Single-residue variants of a minibinder against a DUF1653 domain-containing protein

The target is a DUF1653 domain-containing protein from Pseudomonadota. Its sequence, which may be one domain of the full protein, is: MKIVPGIYRHYKGPLYEVLGTATHSETGELLVMYRALYGEFGLWARPAGMFEESVAHEGQTLPRFALVKAF

The site spans strands and loops of the target. The strands present hydrophobic I7 and L15 among charged R9, E17 and R35, while the loops supply L37, E40 and the aromatic rings of F41 and F71.

The starting binder is a helical design of 75 residues: SRDERLIRAIYALIAETEALIAQIKDEALRKEIEKNFNKLKAVALSKVSEKRKLGFMARNLSYAKRLVREVVAPQ

Co-folded model of the target and the binder:
Amino acid sequence: MKIVPGIYRHYKGPLYEVLGTATHSETGELLVMYRALYGEFGLWARPAGMFEESVAHEGQTLPRFALVKAF
Amino acid sequence: SRDERLIRAIYALIAETEALIAQIKDEALRKEIEKNFNKLKAVALSKVSEKRKLGFMARNLSYAKRLVREVVAPQ
Repeated sequence: MKIVPGIYRHYKGPLYEVLGTATHSETGELLVMYRALYGEFGLWARPAGMFEESVAHEGQTLPRFALVKAF
Repeated sequence: SRDERLIRAIYALIAETEALIAQIKDEALRKEIEKNFNKLKAVALSKVSEKRKLGFMARNLSYAKRLVREVVAPQ
């Protein structure tokens, strides 16, 4: 699944903007770059596989980040 | 003063962003964006009351407004 820029919801509720992807210069790993839409508006990176995976939460299988609105 | 200008900017950005949120046609999306923005608004108003981090809040509210504008924009 292609990770598109847009607003995503983390399974715990908070919203993030995905800015795009980057290749880790040392490992070659594909990273998703995203910014919290709360608090200090932190910029984060996470391996694309982990960004795309599902998690178990409160007895449900949910996407870790669900696309809310593509840009 | 600088603080007075920033406080006016913060209030203007809040009002403008709320107007943009009201334009979101998808009710579920609008409510979710509104819920997130209301939390940000509460933090911003707290900073106004304390007169702390006003520049930071103005910049981040400007960013939030830009994102909501993208949500409203035609695809």

On its second helix, E32 forms a salt bridge with target R9, and L40 rests against target F41. Its third helix runs across the site, with N60 and Y63 at target F41 and with L67, E70 and V71 at target F71. All structures and outcomes described here are model predictions rather than experimental measurements. Each round makes one swap in the parent sequence, the best design so far, and only a swap that ranks above it is carried forward. Swaps always refer to binder positions.

Round 1 tests N60L, and the variant's predicted binding parallels that of the parent sequence. In the third helix, leucine lies against target F41 as asparagine does, while binder E32, N36 and F56 lose packing against target R9, L15 and E40, respectively. A more hydrophobic side chain beside this ring brings no evident net gain, and N60 stays.

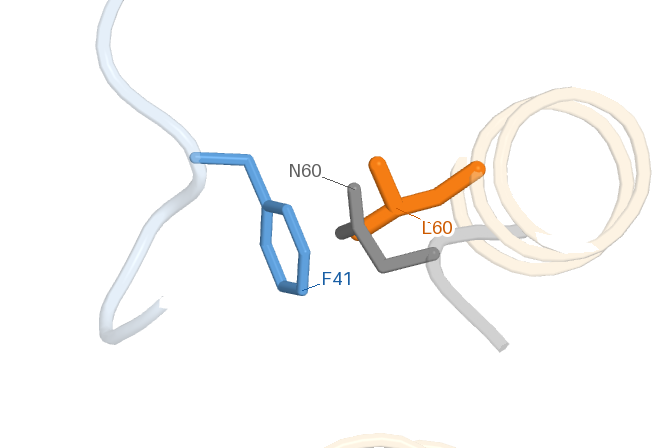
N60L beside target F41, with the old side chain in gray, the new one in orange and the target residue in blue. The close-ups each come from a single predicted structure, whose polar contacts are dashed; the text counts only contacts that most of the models share.

Round 2 compares E70K with the parent sequence, and the computed outcome is positive for binding. Both side chains reach from the third helix to target F71, but lysine also forms a salt bridge with target E17. Replacing a negative charge with a positive one near that glutamate probably accounts for the gain. E70K is carried forward.

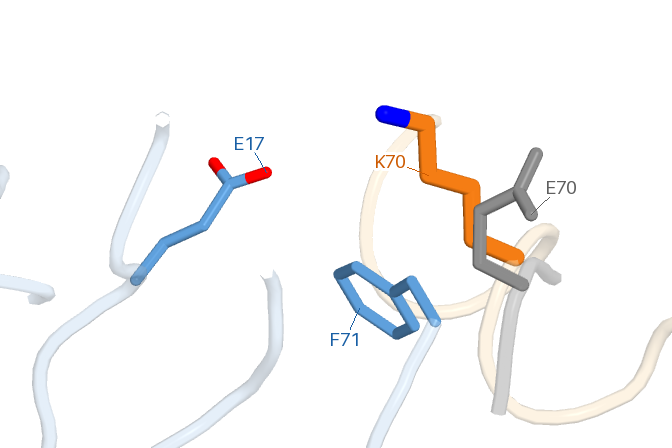
E70K with target E17 and F71.

In round 3, modelling of L67Y places it far above the parent sequence. The third-helix leucine touches target I7, E17, L37 and F71, whereas tyrosine settles against target L37 and F41. Among other shifts, binder Y63 loses its hydrogen bond to target E17 and binder Q75 reaches target F71. Aromatic packing with target F41 may drive the improvement, although the wider rearrangement leaves this uncertain. L67Y joins the parent sequence.

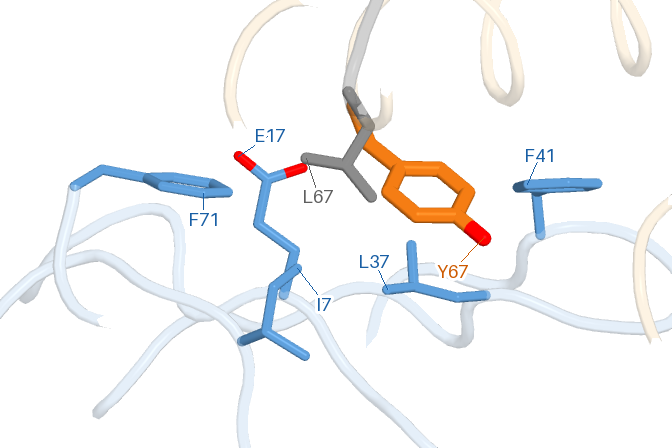
L67Y among target I7, E17, L37, F41 and F71.

With V71F, in round 4, the binder is predicted to bind much less avidly. Valine at this third-helix position sits against target I7, K69 and F71. The variant cannot be placed reliably on the target, so its contacts are unknown and offer no explanation for the drop. V71 is retained.

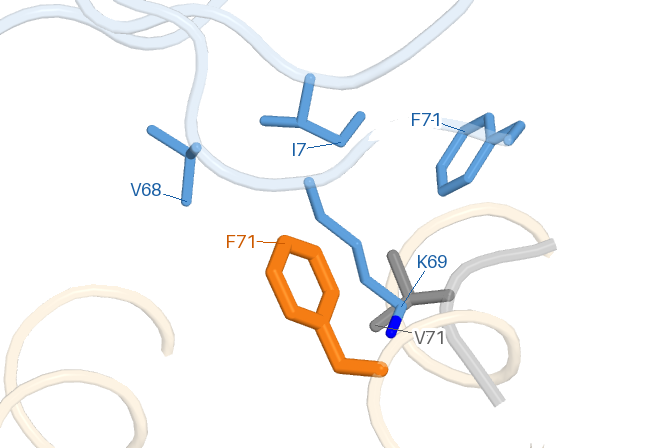
Binder swap V71F with target I7, V68, K69 and F71.

Round 5 introduces P74A, which is expected to strengthen binding. Proline, near the end of the third helix, has no consistent contact with the target. Alanine meets target F71, while binder Q75 gives up its contact with that ring. Because proline lacks the backbone hydrogen used in helical hydrogen bonding, alanine may also allow a more regular last turn. The parent sequence now carries E70K+L67Y+P74A.

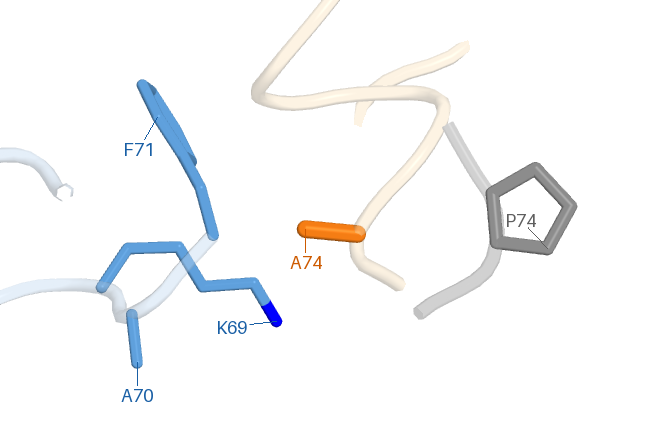
P74A with target K69, A70 and F71, the old binder overlaid on the new pose.

For A64I, in round 6, the prediction is poorer binding. Alanine and isoleucine both touch target F41 from the third helix, but in the variant binder Y67 no longer reaches that ring. The larger, branched side chain plausibly crowds the tyrosine, which lies one helical turn away. Alanine is kept.

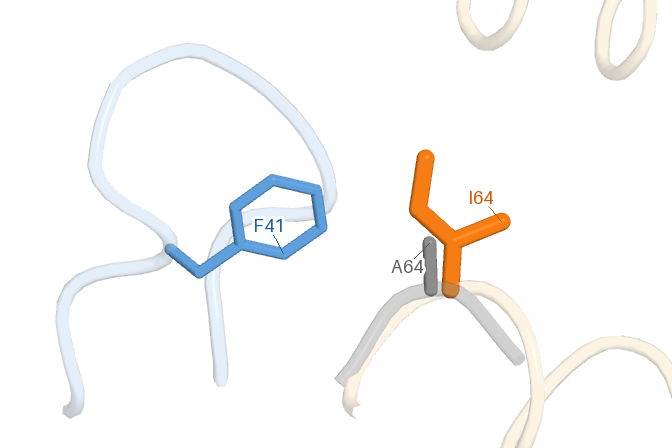
A64I next to target F41.

In round 7, the V71Q variant's modelled binding falls far short of the parent sequence. Valine contacts target I7 and F71, while the glutamine variant yields no dependable bound arrangement. A flexible polar amide may be a poor partner for these hydrophobic residues, though there are no reliable contacts to confirm it. The swap is dropped.

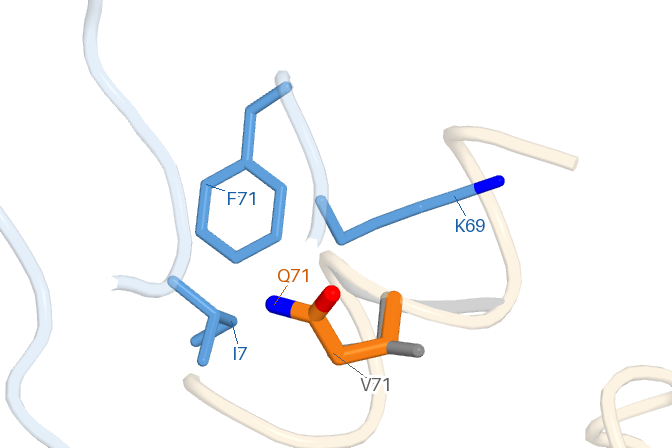
V71Q with target I7, K69 and F71, the variant overlaid on the earlier design's pose.

Round 8 sets M57Q against the parent sequence, and the computed effect on binding is flat. Neither methionine nor glutamine at this third-helix position keeps up a contact with the target, which probably explains why the change in polarity matters so little. M57 remains.

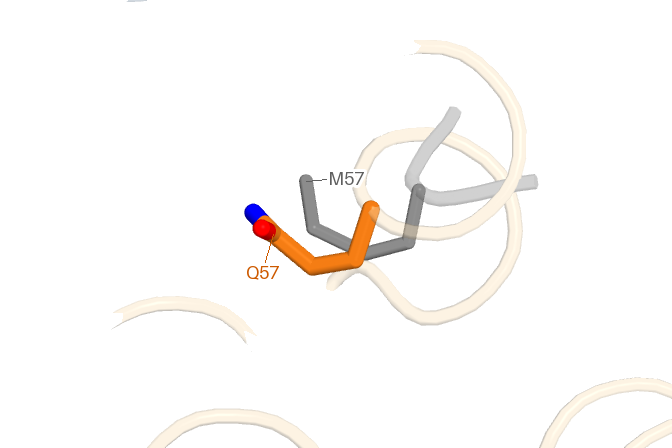
M57Q, with no target residue near enough to be drawn.

In round 9, the prediction for E32K puts it below the parent sequence. On the second helix, glutamate pairs with target R9 and lies against target L15. Lysine keeps the packing but loses the salt bridge, and its positive charge may be repelled by the arginine. Binder L29 gains a contact with target V68, and binder N36 a hydrogen bond to the backbone of target L37, apparently without compensating. E32 is kept.

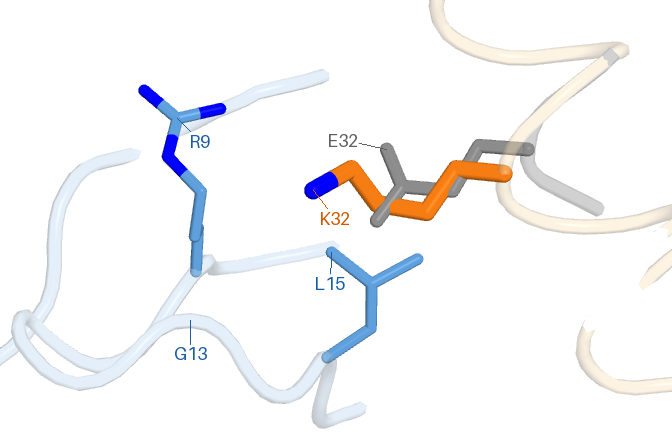
E32K with target R9, G13 and L15.

With V71Y, in round 10, the binder is expected to bind about as before. Tyrosine preserves valine's contacts with target I7 and F71 and adds target K69, which binder A74 now touches too. A large ring can therefore be accommodated, so bulk alone does not explain the V71F result. That swap was tested before P74A, and the contacts do not reveal whether the hydroxyl or the different background matters. Valine stays.

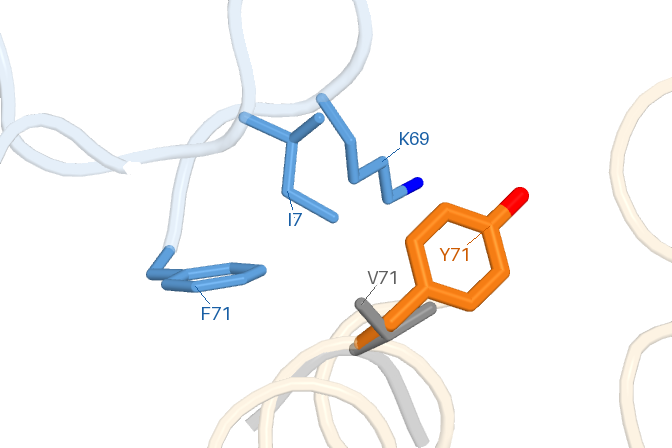
V71Y with target I7, K69 and F71.

Round 11 makes the swap A28R, which is predicted to leave binding essentially unchanged. The second-helix alanine has no lasting target contact, and arginine brings a like charge close to target R9. Elsewhere, binder L29, N36 and A74 gain contacts with target V68, L37 and K69, respectively. Any repulsion may be weak or offset by these additions, and the swap is not adopted.

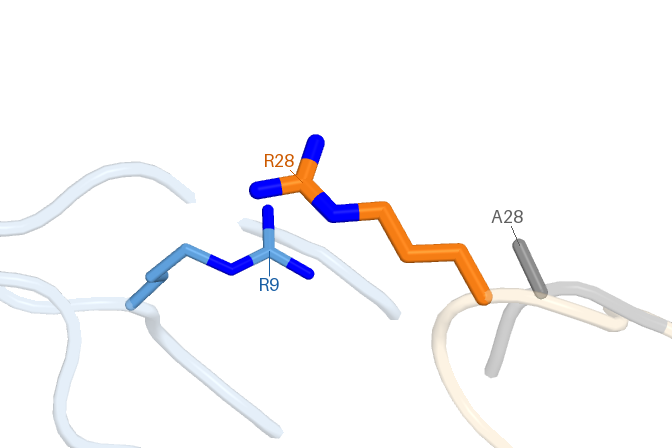
A28R and target R9.

For Y67M, in round 12, the computed result is much poorer binding. Methionine keeps tyrosine's contacts with target I7 and L37, but touches target E17 in place of F41. Binder Y63 and A64 also lose target F41, and binder A74 loses target F71. Together with round 3, this suggests that the tyrosine seats the third helix in a way that neither non-aromatic side chain reproduces. Y67 is retained.

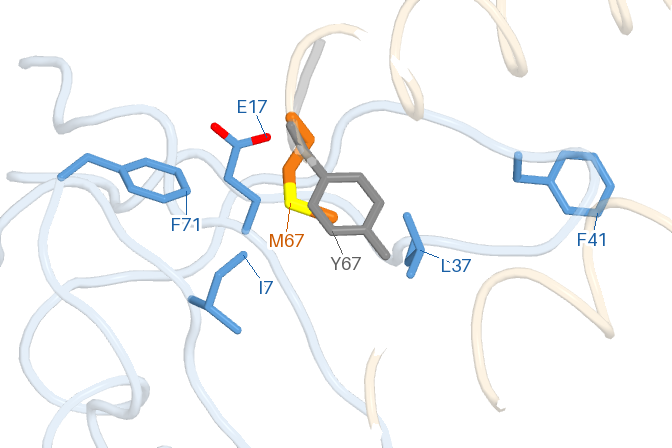
Y67M among target I7, E17, L37, F41 and F71.

In round 13, the K70V variant underperforms the parent sequence in predicted binding by a wide margin. Valine still touches target F71 but cannot replace lysine's salt bridge with target E17. Binder R66 pairs with that glutamate instead, without rescuing the design, which suggests that the position supplying the charge matters. K70 stays.

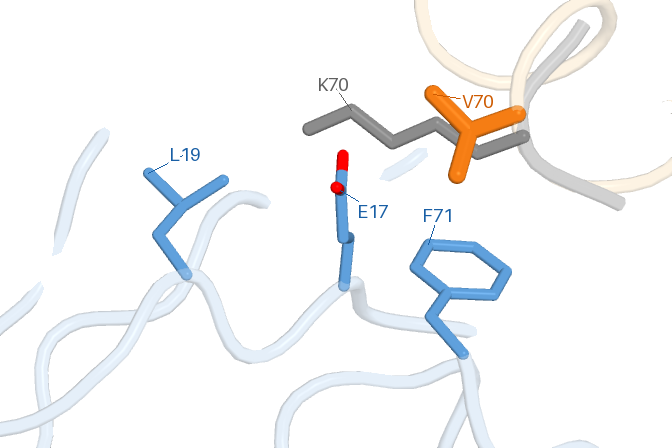
K70V with target E17, L19 and F71.

Round 14 compares E32L with the parent sequence, and the computed outcome is neutral for binding. Leucine gives up the salt bridge with target R9, keeps target L15 and adds target V68, while binder L29 and N36 also gain contacts. Extra packing may balance the lost charge pair, and leucine, unlike lysine, brings no positive charge toward the arginine. The swap is not carried forward.

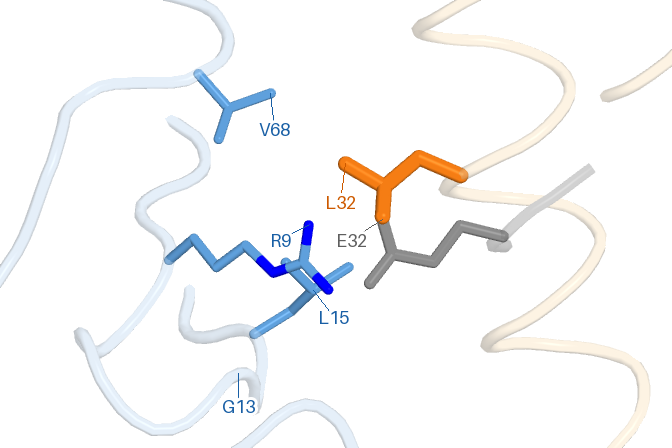
E32L with target R9, G13, L15 and V68.

In round 15, modelling ranks K70M below the parent sequence. Methionine resembles lysine in shape and still lies against target F71, but the salt bridge with target E17 is gone, and binder Y67 loses target F41. The penalty is smaller than with valine, perhaps because a long, unbranched side chain suits the helix better. Both results point to the value of the charge, and lysine is kept.

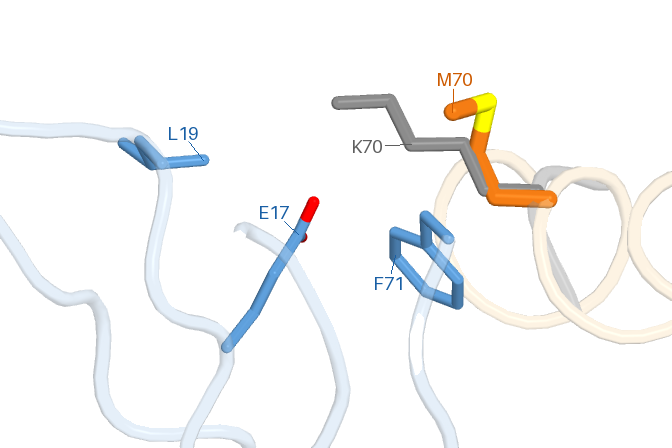
K70M with target E17, L19 and F71.

With E32I, in round 16, the binder is predicted to hold the target about as well as before. Isoleucine stays against target L15 without the salt bridge to target R9. As with leucine, binder L29 reaches target K69, and binder N36 touches target L15 and hydrogen bonds to the backbone of target L37. The charge pair again appears replaceable, but with no clear gain E32 remains.

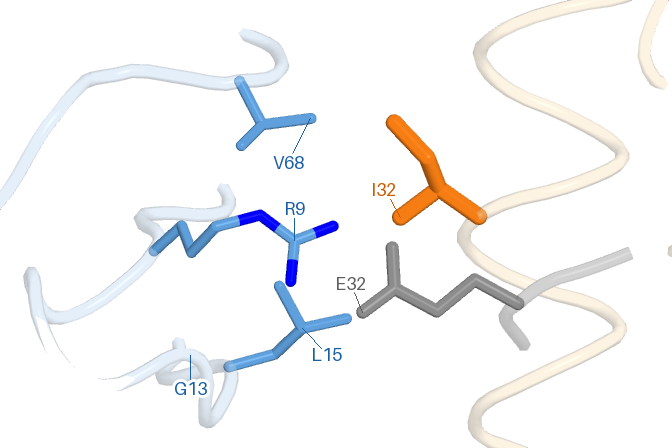
E32I with target R9, G13, L15 and V68.

Round 17 tests N60K, which is expected to weaken binding. In the current parent sequence, asparagine hydrogen bonds to target E40 and rests on target F41. Lysine touches both and forms a salt bridge with the glutamate. That exchange looks favorable, so the contacts do not explain the decline. N60 is retained.

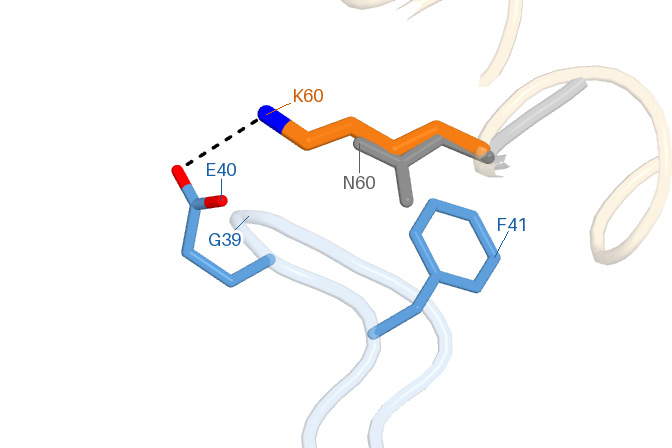
N60K with target G39, E40 and F41.

For Y63L, in round 18, the prediction is that binding is largely unaffected. Leucine lies against target R35 and F41 just as the third-helix tyrosine does. This position seems to need hydrophobic surface more than a ring or hydroxyl, and the parent sequence is left as it is.

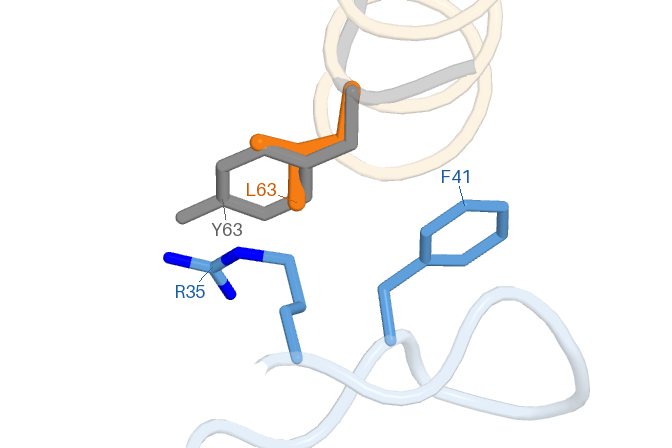
Y63L with target R35 and F41.

The best design overall is L67Y+E70K+P74A, which ranks far above the start in predicted binding and has a confidently modelled interface. Its sequence is: SRDERLIRAIYALIAETEALIAQIKDEALRKEIEKNFNKLKAVALSKVSEKRKLGFMARNLSYAKRYVRKVVAAQ

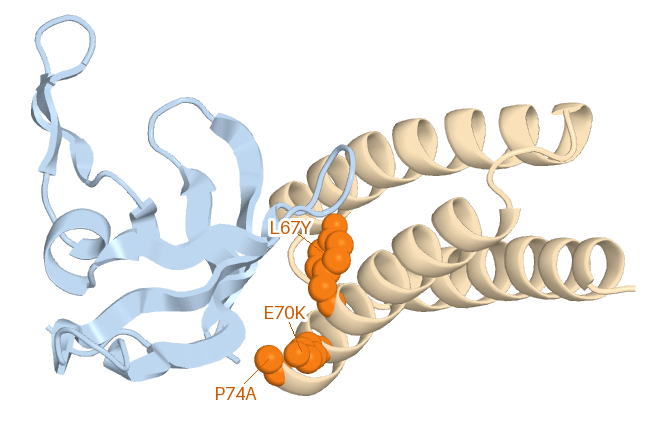
The whole final complex, with the target in pale blue, the binder in pale orange and the side chains that differ from the start as orange spheres.

The predictions favor a binder whose third helix covers the hydrophobic surface formed by target I7, L37, F41 and F71 while offering a positive charge to target E17. The clearest preferences are tyrosine at binder position 67, where leucine and methionine fare much worse, and lysine at 70, where glutamate, valine and methionine all rank lower. Alanine is preferred over isoleucine at binder position 64, beside target F41, and over proline at 74, beside target F71. Binder position 71 accepts valine or tyrosine, whereas glutamine and phenylalanine are strongly disfavored in the backgrounds tested.

The predictions allow more freedom elsewhere on the binder. Position 63 takes tyrosine or leucine, position 60 asparagine or leucine, and position 32 glutamate, leucine or isoleucine, while the swaps tried at 28 and 57 make little difference. Lysine is best avoided at 32, near target R9, and also at 60, even though it forms a salt bridge there with target E40.